# Stepwise Mutation of a Minibinder against UPF0246 Protein spr1405

The target is UPF0246 protein spr1405, and the binder is a minibinder of 64 residues.

Target sequence: MKILIPTAKEMNTDLPSIEAIPLKPESQTVLDALALYSASQLESFYKVSAEKAAEEFQNIQALKRQTAQHYPALKLFDGLMYRNIKRDKLTEAEQDYLENHVFITSALYGVVPALSPMAPHRLDFLMKLKVAGKTLKSHWKAVYDEALKKEEVIFSLLSSEFETVFSKEIRAKMVTFKFMEDRGGQLKIHSTISKKARGAFLTALIENQVQTVGEARRLNFAGFVYREDLSQPQGLVFVKEV

Starting binder sequence: SSNMTEKEIMIIIIEIMISIALEMIDELEEEGGPGNPEIINILEDIQIDLFIMLHALKGDDDDY

Predicted starting complex, target first:
């Protein structure tokens, strides 16, 4: 069983660097396409300030020059979901679980183990980068499918724009998760709730060494409990009373 | 019990449009026709715009 998590835009480089791994050919092709953008063009492309665009330009150039510092991806990404994942003081069993079961879907690096070396970068599947005349999704689909083809069940903690990179065959193996708050009988789903809950849920999967959907249904975490009445066989719903 | 807002209705419609685009992409890939890659590229660009609209309607979903 493999667990898929998306990339984040916020990065934390205040941690020890690690040795880089050579980019796979598909990653190099994406990097070459990104490297054609000036800092001014990246401002428009990323919809960020001129200062942020200059930083991202330097990140791309550092990758091209092979001078970029690399970090464990799980610790490099520092968005709200990532800040809710247990990333420090892991037991040996928790470390092994991460290495064997938790994978990041990157528009630059492909599908990689969560602790793989990564450099700071900004790219996701909401971006219209063309790579040799293809969209990012079309560029990655065969490689993404190959990484998951041996799995019978996939735990998806992805948003839809990451999930739709995979073929129909691979998507049919995905178990998806929804996290809702119950506020006086009113069920609410919100992006902030979902991000925090995804991080806490991944922490619970790691701590409980979850291998099956049945084990996942039995988890209690961060006040969330499984609601069978709201769920489908491959679409699990967890609710927290607030 | 089911008094949906206009925003909630728009979200559902956009989710349906995303699903339809995905079904069309899946079918074109299974056919493998010579013009299909170009049509798939167009559908994928449309799907990106629909995802951007969806995230905007649901609130700031800018970072994980």
């Amino acid at each position: 069983m493999k667990i898929l998590i998306p990339t984040a835009k916020e990065m934390n480089t205040d941690l020890p660097s690690i040795e880089a791994i050579p980019l796979k050919p598909e990653s190099q092709t994406v990097l070459d396409a990104l490297a054609l953008y000036s800092a001014s063009q990246l401002e428009s492309f990323y919809k960020v300030s001129a200062e942020k665009a200059a930083e991202e330009f330097q990140n791309i150039q550092a990758l091209k020059r092979q001078t970029a510092q690399h970090y464990p991806a799980l610790k490099l990404f520092d968005g709200l979901m990532y800040r809710n994942i247990k990333r420090d003081k892991l037991t040996e069993a928790e470390q092994d679980y991460l290495e064997n079961h938790v994978f990041i879907t990157s528009a630059l690096y492909g599908v990689v183990p969560a602790l793989s070396p990564m450099a700071p970068h900004r790219l996701d599947f909401l971006m219209k980068l063309k790579v040799a005349g293809k969209t990012l999704k079309s560029h990655w689909k065969a490689v993404y499918d190959e990484a998951l083809k041996k799995e019978e069940v996939i735990f998806s903690l992805l948003s839809s724009e990451f999930e739709t990179v995979f073929s129909k065959e691979i998507r049919a193996k995905m178990v998806t998760f929804k996290f809702m708050e119950d506020r006086g009988g009113q069920l609410k789903i919100h992006s902030t709730i979902s991000k925090k809950a995804r991080g806490a849920f991944l922490t619970a999967l790691i701590e409980n060494q979850v291998q099956t959907v049945g084990e996942a249904r039995r988890l209690n975490f961060a006040g969330f409990v499984y609601r069978e009445d709201l769920s489908q066989p491959q679409g699990l719903v967890f609710v927290k009373e607030v | 019990s089911s008094n949906m807002t206009e925003k909630e209705i728009m979200i559902i419609i956009i989710e349906i449009m995303i699903s339809i685009a995905l079904e069309m992409i899946d079918e074109l890939e299974e056919e493998g026709g010579p013009g299909n890659p170009e049509i798939i590229n167009i559908l994928e660009d449309i799907q990106i715009d629909l995802f951007i609209m969806l995230h905007a309607l649901k609130g700031d979903d800018d970072d994980y």

Every structure and every change in binding described here is computed; none has been measured.

## 1. L22Q

The first mutation is L22Q, in the first helix of the binder. L22 packs against T164 and R171 of the target. L22Q, applied to this binder, is predicted to yield a tighter binder of the target, and it becomes the current lead. Q22 keeps both contacts. In the C-terminal loop, binder D60 gains a salt bridge with target K195, while D62 leaves target K9 for L80 and T192. A polar side chain may simply suit the neighbourhood of charged R171 better than leucine does.

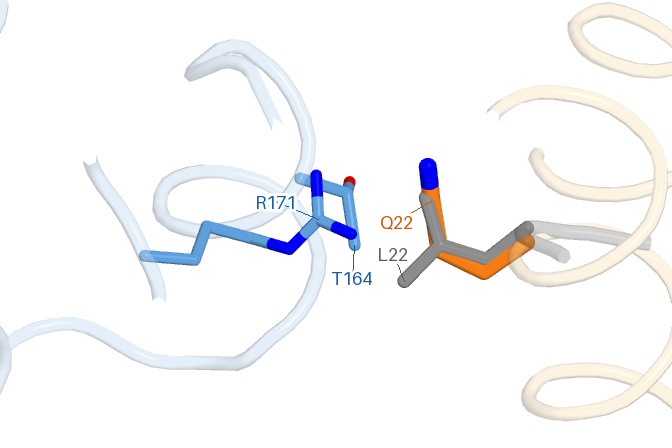
Close-up of L22Q beside target residues T164 and R171, with the old side chain in gray, the new one in orange and the target in blue. In every panel, a dashed line is a polar contact in that particular model; the text goes by what most predictions agree on, which may be fewer bonds.

## 2. E44N/I48M/D63Y

This step changes two positions in helix 2 and one in the C-terminal loop. In the current lead, E44 hydrogen-bonds to target T135 and S138 and forms a salt bridge with K141. I48 packs on target L126 and K128. D63 lies against target A8, K9 and G79 and hydrogen-bonds to the backbone of K9 and E10, although its charge is close to that of E10. The E44N/I48M/D63Y variant shows reduced predicted binding, and the lead stands. N44 now hydrogen-bonds to target K137 and S138 but has no salt bridge. M48 keeps its contacts and adds M127, whereas Y63 makes only glancing contact. Losing two acids near target lysines is a plausible cause, but the mutations are not separated.

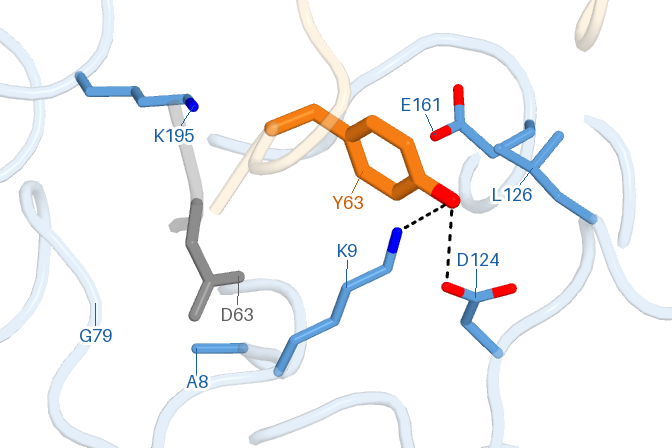
Close-up of D63Y with target residues A8, K9, G79, D124, L126, E161 and K195.

## 3. E44D/D45W/D63S

Positions 44 and 63 change again, joined by D45, whose carboxylate pairs with target K130. E44 and D63 start from the contacts described in step 2. E44D/D45W/D63S against the target: no appreciable effect is predicted, and the lead is unchanged. D44 retains only packing on target T135. W45 replaces the salt bridge with packing on K128, K130 and T135, and S63 keeps a hydrogen bond from its own backbone to K195. The broad contact of the tryptophan may offset some of the lost polar contacts, though the trio cannot show this directly.

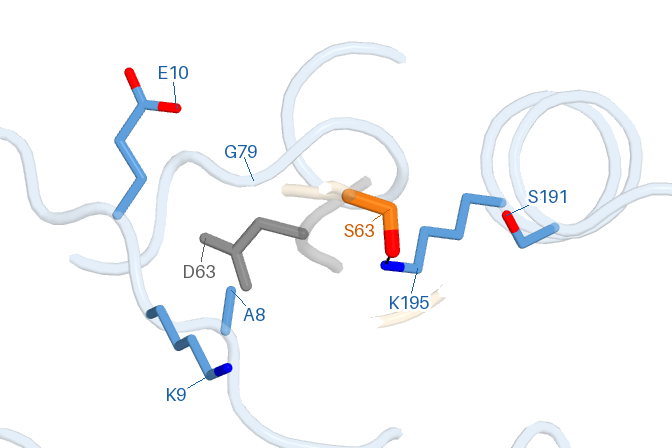
Close-up of D63S with target residues A8, K9, E10, G79, S191 and K195.

## 4. E29D

E29, in helix 1, packs on target K141 and forms a salt bridge with it. E29D shortens the side chain while keeping its charge. The modelled verdict is that E29D makes the protein bind the target no differently, so the lead stays as it was. D29 retains the salt bridge but not the packing, and binder E44 loses its own salt bridge with K141. The preserved negative charge probably explains the tolerance.

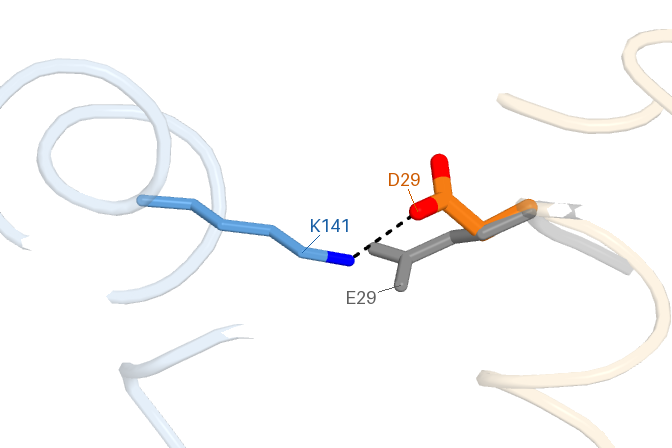
Close-up of E29D beside target residue K141.

## 5. D26N/D49T/D62L

Three aspartates are replaced at once. D26, in helix 1, packs on target K168 and forms a salt bridge with R171. D49, in helix 2, forms a salt bridge with K128. D62, in the loop, touches L80 and hydrogen-bonds to T192, with its backbone bonded to K195. D26N/D49T/D62L leaves a much weaker binder by prediction, and the lead is retained. N26 and T49 still hydrogen-bond to target R171 and K128, but without charge, and L62 shifts to L126. The salt bridges from binder E44 to K141 and from D60 to K195 also disappear. Removing three negative charges from a binder that faces many lysines is the likely problem, with no single mutation identified.

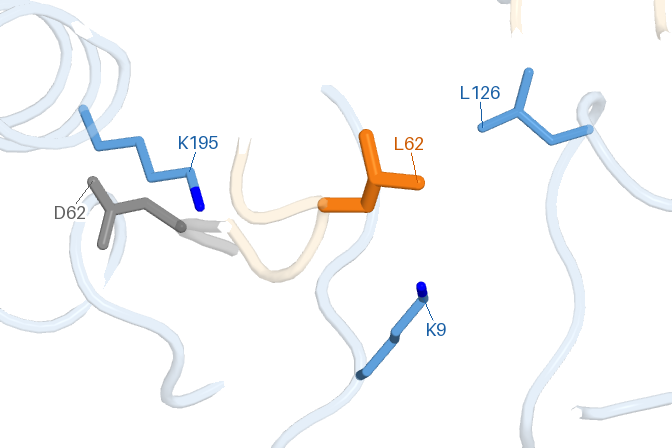
Close-up of D62L, with the old binder laid onto the new pose, and target residues K9, L126 and K195.

## 6. Y64Q

Y64 is the last residue of the binder. Its side chain lies among target P6, A8, M81, S159, K195 and R198, and its backbone pairs with that of L80, M81 and Y82. Predicted binding to the target under Y64Q is preserved, and the lead does not change. Q64 packs on P6, T7 and A8 and keeps backbone hydrogen bonds to L80 and M81. That surviving backbone pairing may compensate for the loss of the aromatic ring.

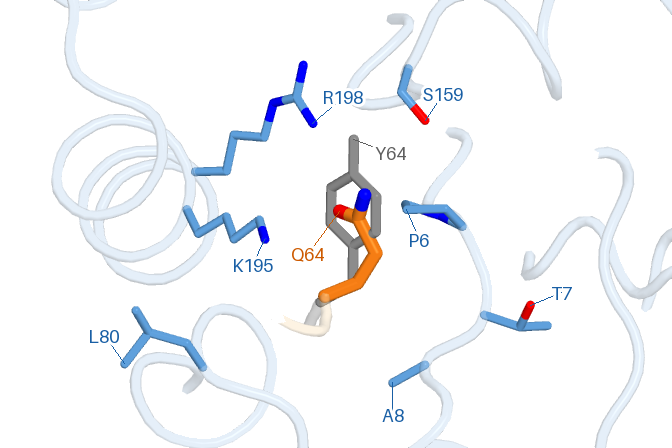
Close-up of Y64Q with target residues P6, T7, A8, L80, S159, K195 and R198.

## 7. D26L

D26 is now tested alone, starting from its packing on target K168 and its salt bridge with R171. D26L, applied to this binder, is expected to yield a far looser binder of the target, and the lead remains in place. L26 only grazes K141, K168 and R171. Nearby, binder E30 loses its salt bridge with K168. Leucine offers no charge to a site lined with basic residues, which probably accounts for the size of the drop.

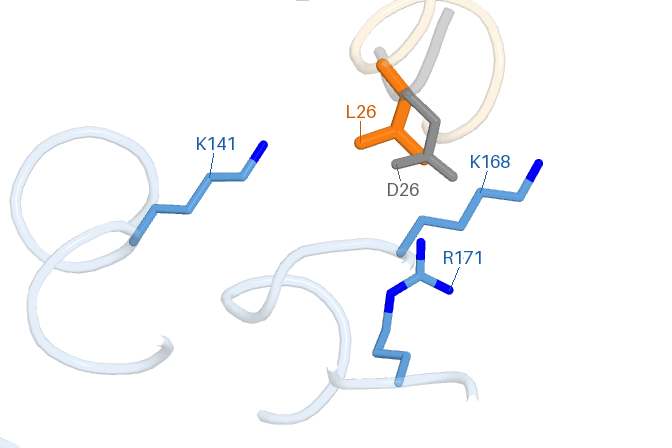
Close-up of D26L with target residues K141, K168 and R171.

## 8. E44L/I48M/D49G

All three positions lie in helix 2. E44 bonds to target T135, S138 and K141, I48 packs on L126 and K128, and D49 forms a salt bridge with K128. The E44L/I48M/D49G variant shows strongly reduced binding in the prediction, and the lead holds. L44 has only slight contact with the target and G49 has none that lasts, while M48 again reaches L126, M127 and K128. The loss of two acidic side chains is the likelier cause, but the mutations are not tested apart.

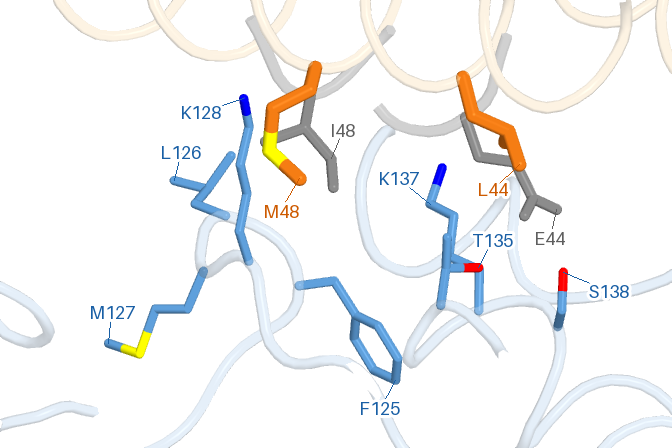
Close-up of I48M and E44L with target residues F125, L126, M127, K128, T135, K137 and S138.

## 9. E30A

E30, in helix 1, forms a salt bridge with target K168. E30A removes that carboxylate. E30A against the target: no effect, according to the prediction, and the lead carries on. A30 makes no steady contact, and binder E44 loses its salt bridge with K141, yet binder F51 gains packing on T164. The E30 salt bridge appears to contribute little, perhaps because D26 also lies against K168.

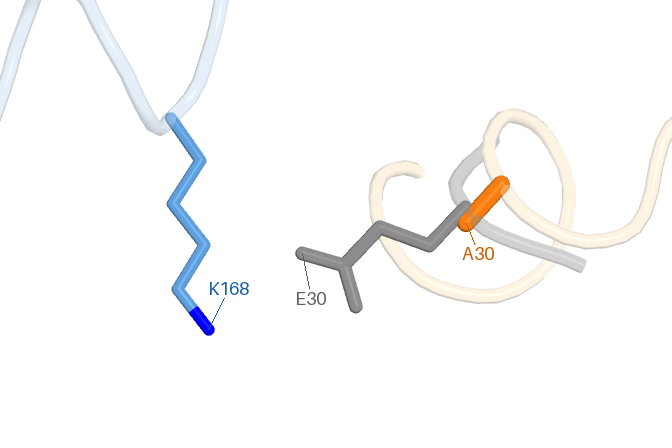
Close-up of E30A beside target residue K168.

## 10. D26R

D26R reverses the charge at the position that packs on target K168 and pairs with R171. The modelled verdict is that D26R makes the protein bind the target far worse, and the lead is kept. R26 still packs on K168, but the two positive charges now sit close together, and the salt bridge with R171 is gone. New salt bridges from binder D62 to K9 and D63 to K195 do not make up for it. Charge repulsion is the probable reason.

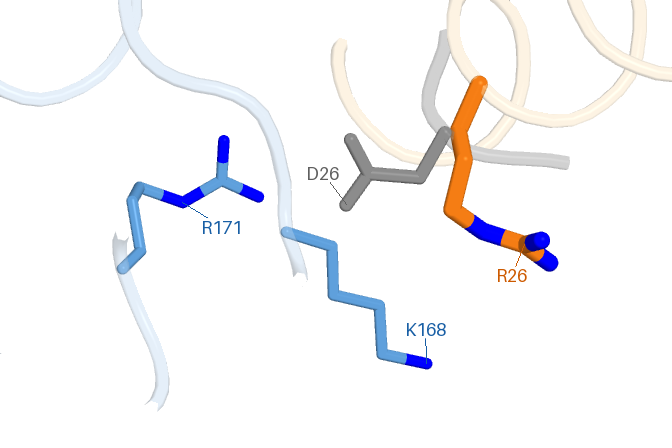
Close-up of D26R with target residues K168 and R171.

## 11. I48T/H55Y/D62G

Two helix 2 positions and one loop position change. I48 packs on target L126 and K128, H55 packs on L126, and D62 touches L80, T192 and K195. I48T/H55Y/D62G leaves the binder a stronger binder by prediction, and all three mutations enter the current lead. T48 keeps both contacts. Y55 packs on target L126 and E161 and hydrogen-bonds to S159 and E161, and the backbone of G62 bonds to K9. Tyrosine combines an aromatic ring with a polar hydroxyl, which fits this mixed site, but the gain belongs to the trio.

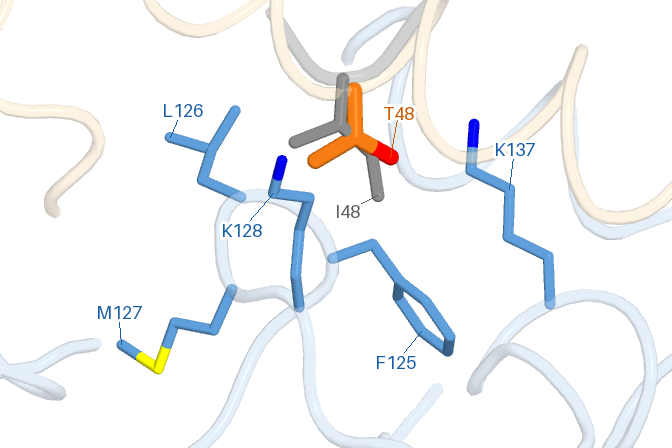
Close-up of I48T with target residues F125, L126, M127, K128 and K137.

## 12. N41E/I52L/G62S

N41, early in helix 2, hydrogen-bonds to target T135, including its backbone, and to S138. I52 packs on L126, and the backbone of G62 bonds to K9. Predicted binding to the target under N41E/I52L/G62S is severely impaired, so the lead is untouched. E41 packs on K134, T135 and S138 but makes none of the former hydrogen bonds. L52 keeps its contact, and S62 has none that is steady. The lost hydrogen bonding at position 41 is a reasonable suspect, though not an isolated one.

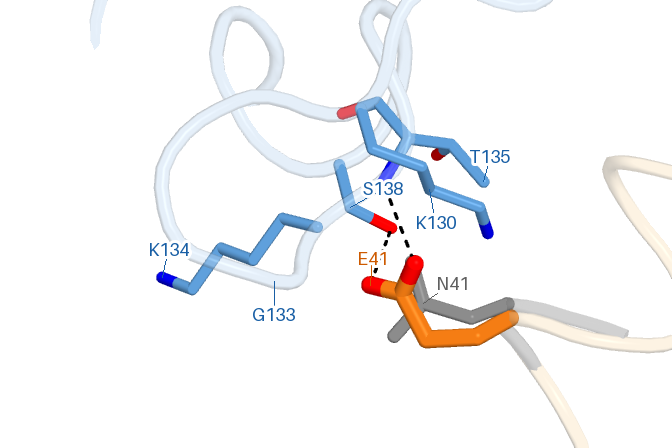
Close-up of N41E with target residues K130, G133, K134, T135 and S138.

## 13. D26E/I40R/F51H

D26 holds target K168 and R171, I40 only brushes S138, and F51 packs on L126, S160 and E161. D26E/I40R/F51H, applied to this binder, is predicted to yield a looser binder of the target, and the lead persists. E26 preserves both contacts of D26, and R40 touches no more than I40 did. H51 hydrogen-bonds to S160 and to the backbone of E161 but leaves L126. Binder N41 also loses its hydrogen bonds to T135 and S138. The contacts do not single out a cause; an added positive charge facing a lysine-rich surface is one candidate.

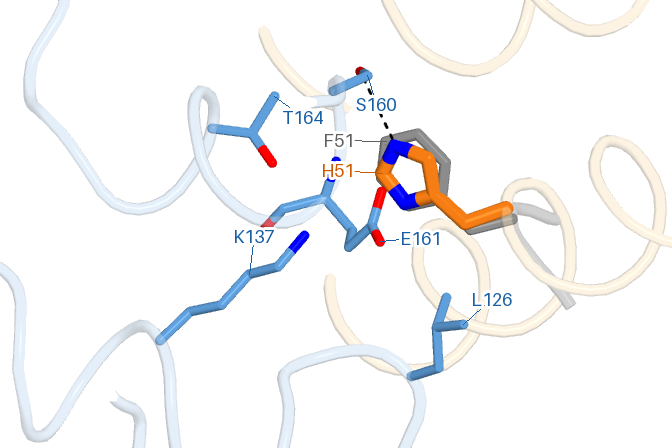
Close-up of F51H with target residues L126, K137, S160, E161 and T164.

## 14. D45E

D45 packs on target K128 and forms a salt bridge with K130. D45E lengthens the side chain and keeps the charge. The D45E variant shows unchanged binding to the target in the prediction, and the lead is not replaced. E45 retains the salt bridge but not the packing on K128, and the backbone of G62 loses its bond to K9. Conserved charge is the simplest explanation.

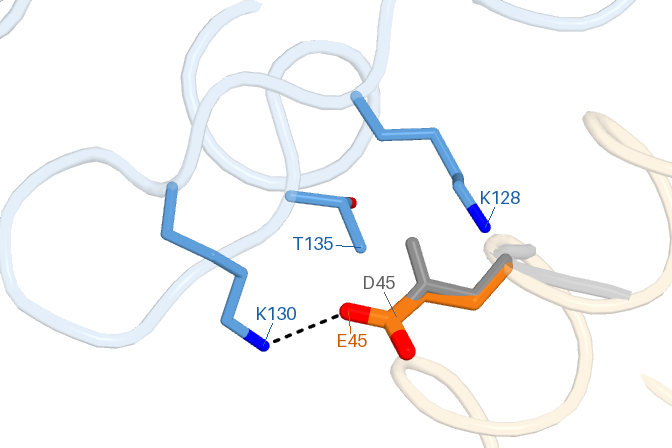
Close-up of D45E with target residues K128, K130 and T135.

## 15. D26Y/D45N/D60E

D26 pairs with target R171, D45 with K130, and D60, in the loop, with K195. D26Y/D45N/D60E against the target: unfavorable, by prediction, and the lead survives. Y26 packs on S167 and K168 and hydrogen-bonds to R171. N45 keeps only K128, and E60 keeps only S191, so all three salt bridges are absent. Weaker charge pairing probably contributes, but the share of each mutation is unknown.

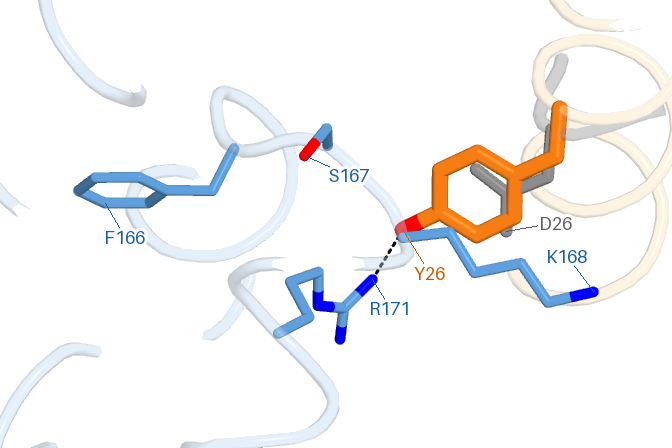
Close-up of D26Y with target residues F166, S167, K168 and R171.

## 16. E29D/E30W/Q47Y

E29 pairs with target K141 and E30 with K168, while Q47, in helix 2, hydrogen-bonds to K137 and packs on T164. The modelled verdict is that E29D/E30W/Q47Y makes the protein bind the target far worse, and the lead stays. D29 keeps its salt bridge, and W30 finds no steady contact. Y47 packs on E161 and T164 and hydrogen-bonds to T164, but loses K137. Since E29D alone is neutral in step 4, suspicion falls on the two bulky aromatic residues, which remain unseparated.

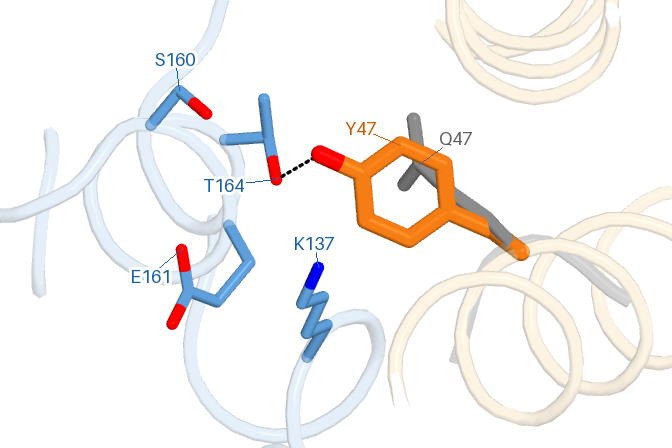
Close-up of Q47Y with target residues K137, S160, E161 and T164.

## 17. F51L

F51 packs on target L126, S160 and E161. F51L leaves an equally good binder by prediction, and the lead is unchanged. L51 keeps S160 and E161 but not L126, and binder Q47 no longer packs on T164. Both side chains are hydrophobic, which may be what the position needs.

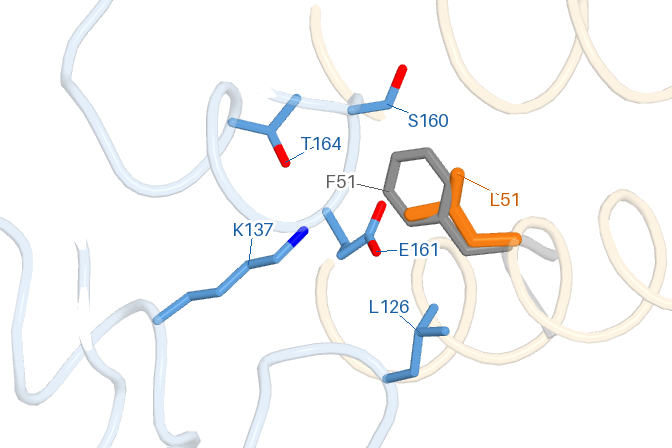
Close-up of F51L with target residues L126, K137, S160, E161 and T164.

## The resulting design

The best design is the lead established in step 11, carrying L22Q, I48T, H55Y and D62G. It is predicted to bind far better than the starting binder.

Final binder sequence: SSNMTEKEIMIIIIEIMISIAQEMIDELEEEGGPGNPEIINILEDIQTDLFIMLYALKGDDGDY

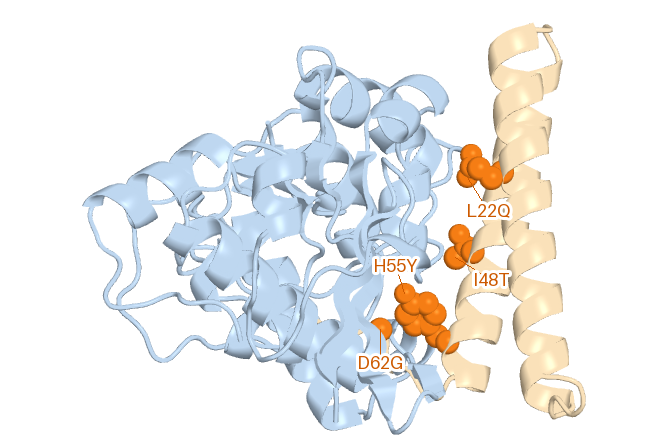
The whole final complex, with the target in pale blue, the binder in pale orange and the side chains that differ from the start as orange spheres.

## What this target wants from a binder

The predictions favor acidic side chains facing the target's lysines and arginines. Position 26 is the clearest case: leucine and arginine each fail badly alone, and asparagine and tyrosine appear only in losing combinations. Glutamate keeps the contacts there, but its own effect is unresolved. Positions 29 and 45 accept either acid. Acids also look useful at 44 and 49, though the evidence comes from combined mutations, and the one at 30 is dispensable.

Between the charges, position 51 accepts phenylalanine or leucine, and position 22 favors glutamine over leucine. Asparagine at 41, glutamine at 47 and tyrosine at 55 are sensible choices supported only by grouped changes, as are threonine at 48 and glycine at 62. At the C-terminus, position 64 tolerates glutamine in place of tyrosine, where backbone pairing with the target persists.

The main thing to avoid is positive charge, or the loss of negative charge, opposite K168 and R171. Bulky aromatic residues at 30 and 47 also deserve caution, although they were tested only together.